The target was a DUF2325 domain-containing protein from Novimethylophilus, possibly a single domain of the full protein. Its binding site spanned a strand and the neighbouring helices and loops, a surface that mixed aromatic side chains with several positive charges.

Target sequence: MTAALIVGGDYVTAIKQTLHSFGIDQITHWGGRKPGDARQAIPRDTGVVVMMTDWVNHSVAGKVKRTAERQGVRVVYVRGNGGNLSAALARLAEDKRLVA

Starting minibinder, 93 residues: MSEEKWQVIMSAAFDAQEIFEEYPPDKAAEKAGEILDELSERYPDEDVVEVFKDVFNSDEDKKEIYISILKLAIDKNPKAKRIIEKIIEALEN

Modelled complex:
Amino acid sequence: MTAALIVGGDYVTAIKQTLHSFGIDQITHWGGRKPGDARQAIPRDTGVVVMMTDWVNHSVAGKVKRTAERQGVRVVYVRGNGGNLSAALARLAEDKRLVA
Amino acid sequence: MSEEKWQVIMSAAFDAQEIFEEYPPDKAAEKAGEILDELSERYPDEDVVEVFKDVFNSDEDKKEIYISILKLAIDKNPKAKRIIEKIIEALEN
Repeated sequence: MTAALIVGGDYVTAIKQTLHSFGIDQITHWGGRKPGDARQAIPRDTGVVVMMTDWVNHSVAGKVKRTAERQGVRVVYVRGNGGNLSAALARLAEDKRLVA
Repeated sequence: MSEEKWQVIMSAAFDAQEIFEEYPPDKAAEKAGEILDELSERYPDEDVVEVFKDVFNSDEDKKEIYISILKLAIDKNPKAKRIIEKIIEALEN
């Protein structure tokens, strides 16, 4: 079972619905606006980090990106209202790293 | 711009921003120049500039520092001069 971490954003209901449509039911959401928010380890069963680029502090984003890379977790960047998320997830699903 | 291209360039822009914050200016300039040289070989300048502008402009209080390091990077990596100058111009406008 694949889990996701959403970093940033206030309107994550639509993001969660998109993740659910790809079979991702375990979703954690970090606010991404305070420097201390990025000091936590990414949950162990996380298969993808969804970075809300318009709604995240850049220092937080950089730290989360580095942590994800160390843990081998894929990062997907979302622009605007998340309209590109389905396309980004479909591409990852084709690589079969997101859906086992 | 394609989604795959945007994802790659966006990731590189965050790498450059972290480099500017983690390394002394001389080393940061060297590393950023290498990143931009590689991107300019793979992608059109306008696509790289668009993404780097968006990422660097969102941190307004550090923008002048980023510009100063980019100017130093021109000296460190002449092959990246063209793309670096275009990014500086975009940030100054």

All structures and binding outcomes here came from computation, not experiment.

The starting design, which served as the first template, made contact mainly through helix 1. Binder W6, Q7, M10, S11 and F14 gathered around target Y77, while binder E3, D15 and E18 paired with target R79, K65 and R66, respectively.

Round 1 tried E3M in helix 1, where the glutamate had a salt bridge to target R79 and a hydrogen bond to target N84. The predicted effect was negative. The complex could not be modelled reliably, but methionine can make neither polar interaction, which may explain the loss.

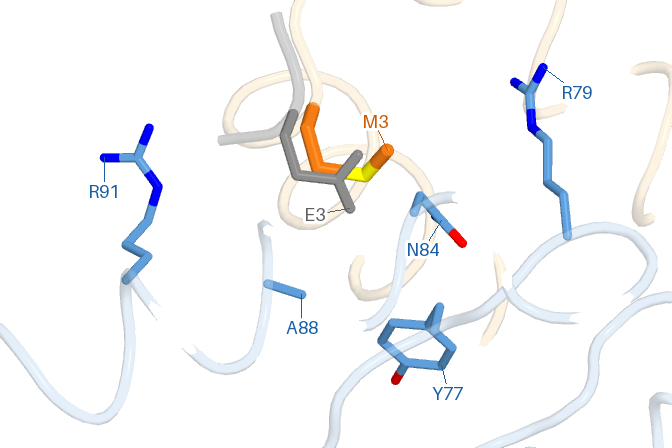
E3M near target R79 and N84, with the old side chain in gray, the new one in orange and target residues in blue. Dashes in these pictures mark polar contacts in a single prediction; the text goes by what most predictions agree on, which may be fewer bonds.

Round 2 combined Q7M+D15A. Binder Q7 had hydrogen-bonded to the backbone of target Y77, and D15 had paired with target K65 while lying near the like-charged target E69. The pair was expected to reduce affinity sharply. No trustworthy pose emerged; both substitutions removed polar groups, and either could have been responsible.

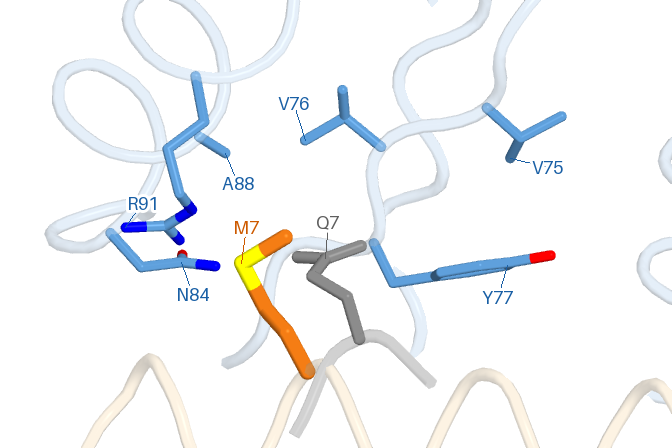
Q7M beside target V76, Y77 and A88.

Round 3 made E4D, shortening a glutamate that only grazed target R91. Predicted affinity was essentially unchanged, and the template stayed. The aspartate formed a salt bridge with R91, but binder Q17 lost contact with target H58, perhaps cancelling the gain.

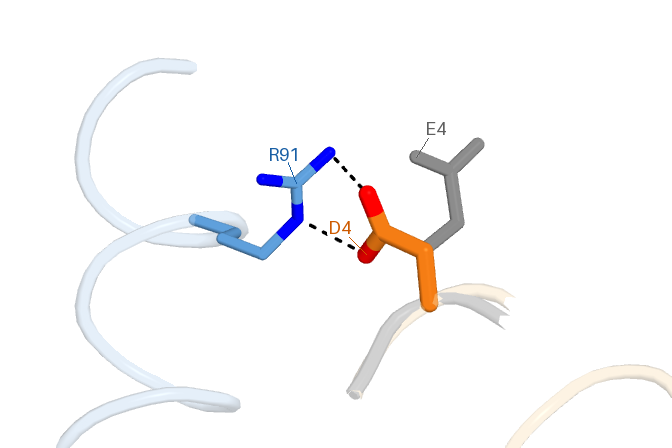
E4D next to target R91.

Round 4 tested D15E+E18Q, at the acids paired with target K65 and R66. The predicted effect was neutral, and neither was kept. Binder E15 behaved like the aspartate, while Q18 traded its salt bridge for a hydrogen bond to the backbone of target K63. Binder E22 took over the pairing with R66, which plausibly compensated.

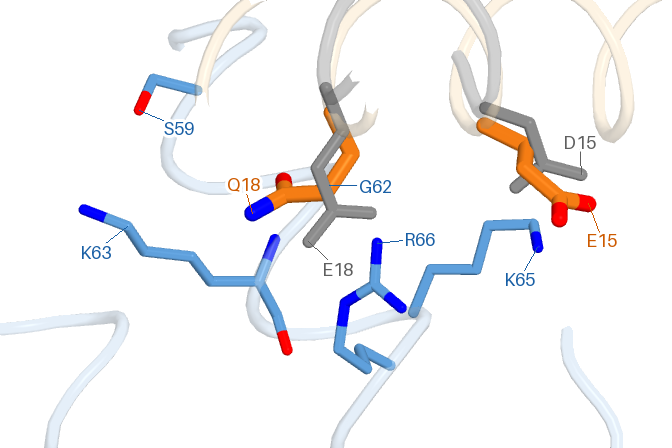
D15E+E18Q facing target K63, K65 and R66.

Round 5 introduced E3D+W6Q. Binder E3 had engaged target R79 and N84, and W6 had rested against target Y77 and R79. This was expected to reduce affinity. The binder's placement was too uncertain to read contacts from, though a shorter reach at position 3 or the missing indole ring could have mattered.

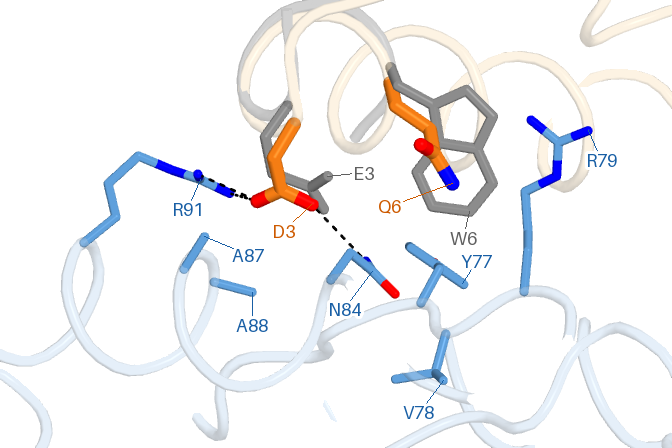
E3D+W6Q with target Y77, R79 and N84.

Round 6, W6R+S58K, replaced the same tryptophan along with a binder loop serine that hydrogen-bonded to target H58. The predicted effect was negative, again without a dependable pose. Adding positive charges to face an already basic site was probably unhelpful, as was giving up aromatic packing.

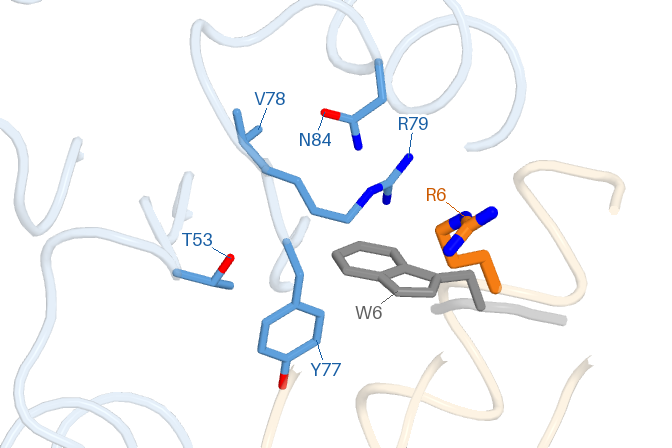
W6R near target Y77 and R79.

Round 7 tried V55W+D59E. Binder V55, in helix 3, had just brushed target H58, and binder D59, in a loop, had no lasting target contact. The pair was expected to enhance affinity greatly and became the template. The tryptophan packed against target T53 and H58, with a backbone hydrogen bond to the latter, and the new glutamate also reached H58. The larger side chains seemingly filled an underused part of the interface, although their shares could not be separated.

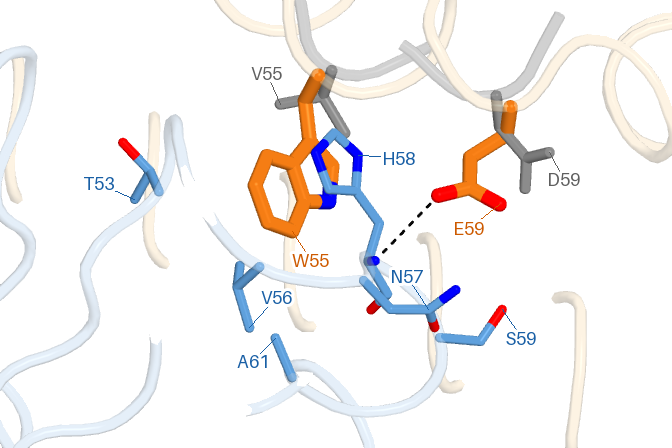
V55W+D59E around target T53, H58 and S59.

Round 8 applied Q7M+F14Y. Binder Q7 had held the backbone of target Y77, and F14 had lain against target M51, T53, A61, K65 and Y77. The predicted effect was strongly negative. Methionine touched target V76, Y77 and A88 but lacked the hydrogen bond. Tyrosine gained one to target H58, while binder M10 and W55 lost contact with target T53. The missing backbone bond, crowding by the tyrosine, or both could have been to blame.

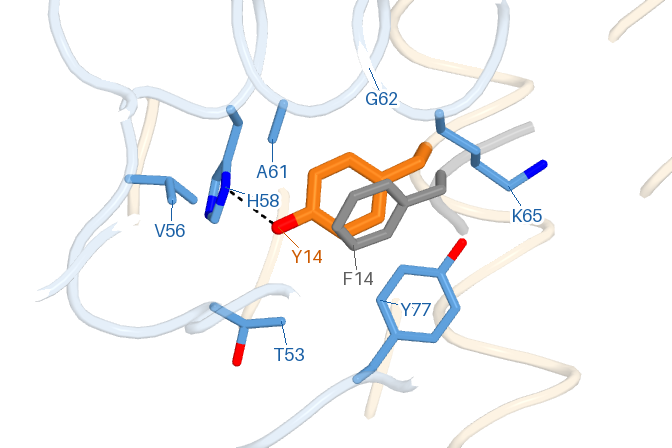
F14Y among target T53, H58, K65 and Y77.

Round 9 made W55F+K62L. Binder W55 had covered target T53 and H58, and K62, in binder helix 4, had hydrogen-bonded to target S59. Affinity was expected to stay about level, so the template stood. Phenylalanine kept only the H58 packing, and leucine made no stable contact. New contacts from binder F14 to target H58 and binder E22 to target R66 may have made up the difference.

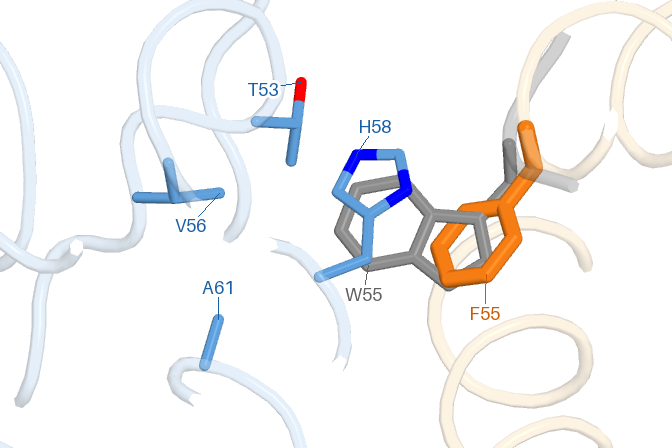
W55F beside target T53 and H58.

Round 10 tested W6F+D54I, changing the tryptophan on target Y77 and R79 and a binder helix 3 aspartate with no persistent target partner. The predicted effect was negative. Phenylalanine still touched both residues, and isoleucine hardly reached the target. The smaller ring may have packed less well, and binder S11 also lost its hydrogen bonding to target K65.

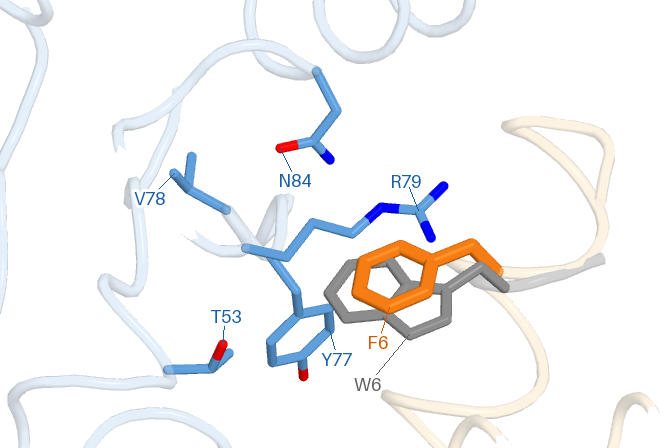
W6F against target Y77 and R79.

Round 11 brought D15P+Y23L. Binder D15 had formed a salt bridge with target K65, whereas Y23, in a binder loop, had no regular target contact. These substitutions were expected to reduce affinity substantially. Proline merely touched K65, leucine remained unengaged, and binder S11 and E21 lost hydrogen bonds to target K65 and S59. Besides removing the charge, proline probably distorted helix 1.

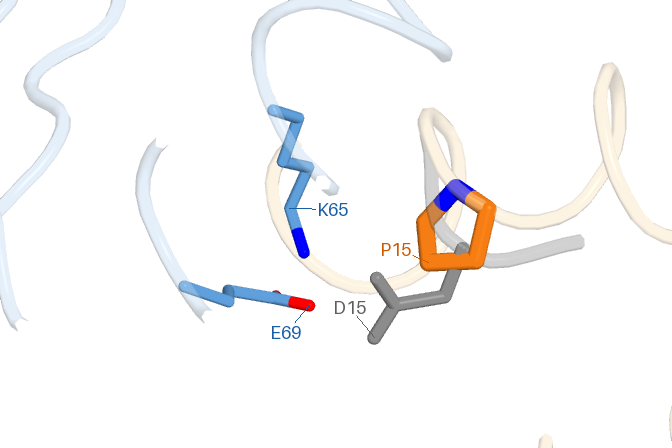
D15P near target K65 and E69.

Round 12 combined E4D+F14V. Binder E4 had by now settled against target R91, and F14 still contacted target M51, T53, A61, K65 and Y77. The predicted effect was positive, and both entered the template. Aspartate added a salt bridge to R91, valine retained only K65 and Y77, and binder D15 and E18 gained packing on target K65 and G62. Since E4D alone had been neutral on the earlier template, the valine or the combination likely mattered, perhaps by letting helix 1 sit closer.

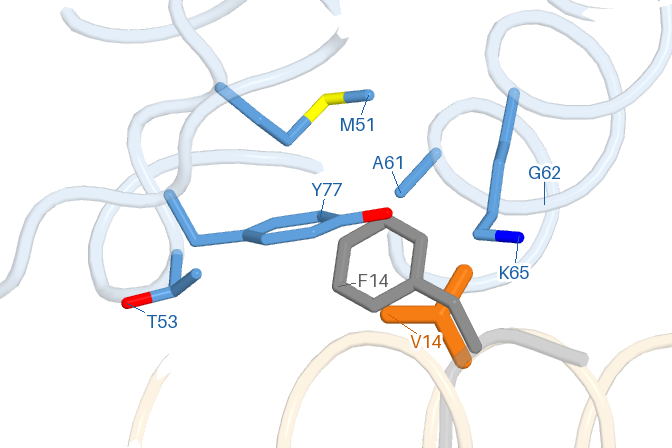
F14V with target M51, T53, K65 and Y77.

Round 13 tried E3Q, at the glutamate contacting target R79, N84 and A87. Predicted affinity barely moved, and the substitution was not kept. Glutamine lost the salt bridge and the A87 contact but preserved the hydrogen bond to N84. Taken with E3M, this suggested that the hydrogen bond mattered more than the charge.

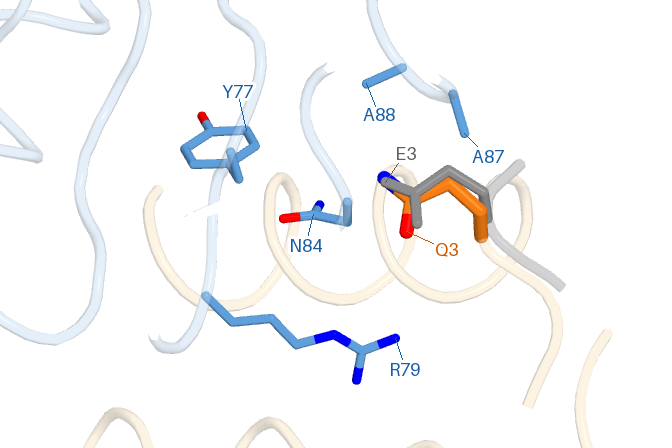
E3Q beside target R79, N84 and A87.

Round 14 made E18Y, where the glutamate had touched target G62 and paired with target R66. It was expected to enhance affinity and joined the template. Tyrosine lay across target G62, K63 and R66. Glycine leaves a helix surface open to a flat ring, and that packing apparently outweighed losing both the salt bridge and the hydrogen bond from binder S58 to target H58.

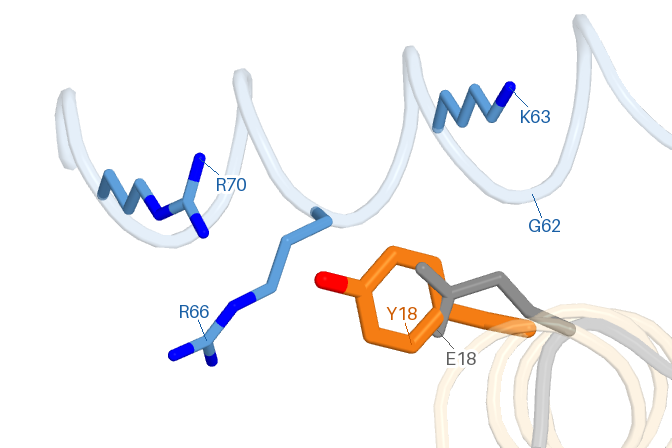
E18Y facing target G62, K63 and R66.

Round 15 tested W6V+E59K. Binder W6 had leaned on target Y77 and R79, and binder E59 had packed against and hydrogen-bonded to target H58. The predicted effect was strongly negative. Neither replacement held a target contact, and binder E3 lost its salt bridge to R79. Valine was presumably too small and lysine a poor partner for the histidine, but neither was tested alone.

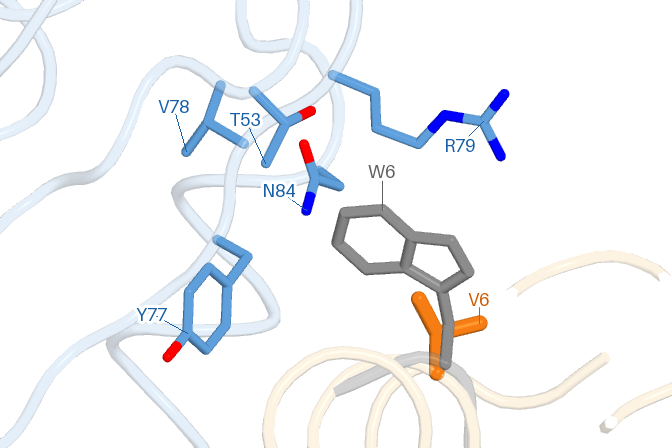
W6V near target Y77 and R79.

Round 16 tried Q7V, at the glutamine that packed against target Y77 and bonded to its backbone. This was expected to reduce affinity. Valine scarcely reached Y77, and binder E3 and D4 lost packing on target A87 and R91. Along with both Q7M variants, this pointed to a need for the amide's hydrogen bond.

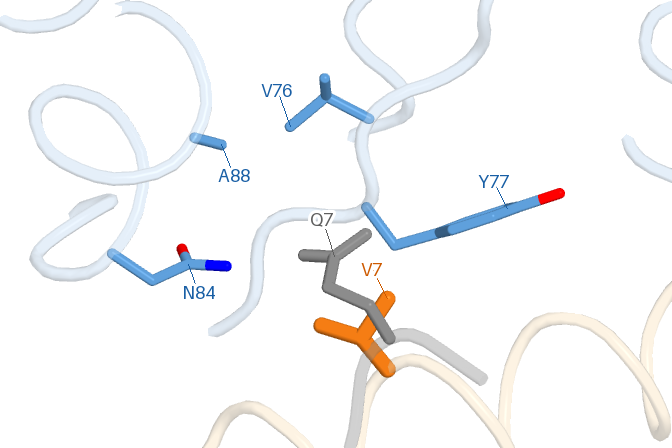
Q7V beside target V76 and Y77.

The best design overall carried E4D+F14V+E18Y+V55W+D59E. Together these were expected to enhance affinity greatly over the start, and the interface was modelled with confidence.

Final sequence: MSEDKWQVIMSAAVDAQYIFEEYPPDKAAEKAGEILDELSERYPDEDVVEVFKDWFNSEEDKKEIYISILKLAIDKNPKAKRIIEKIIEALEN

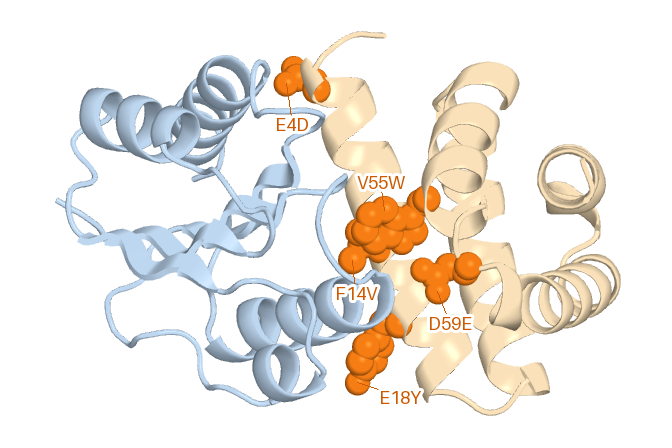
The whole final complex, with the target in pale blue, the binder in pale orange and side chains that differ from the start as orange spheres.

For this target, the predictions favored an unbroken binder helix wrapped around target Y77, with a large aromatic at position 6, a glutamine at 7 to reach the strand's backbone, and M10 and S11 alongside. They preferred a compact valine at binder position 14, tested together with aspartate at 4, and tyrosine at 18 over target G62. Binder position 3 accepted glutamate or glutamine facing target N84, and position 15 accepted either acid facing target K65. Around target H58, they favored an aromatic at binder position 55 together with glutamate at 59.

The changes to avoid, several seen only in pairs, were shrinking binder W6, putting hydrophobic residues at 3 or 7, placing alanine or proline at 15, and adding positive charge at 6, 58 or 59.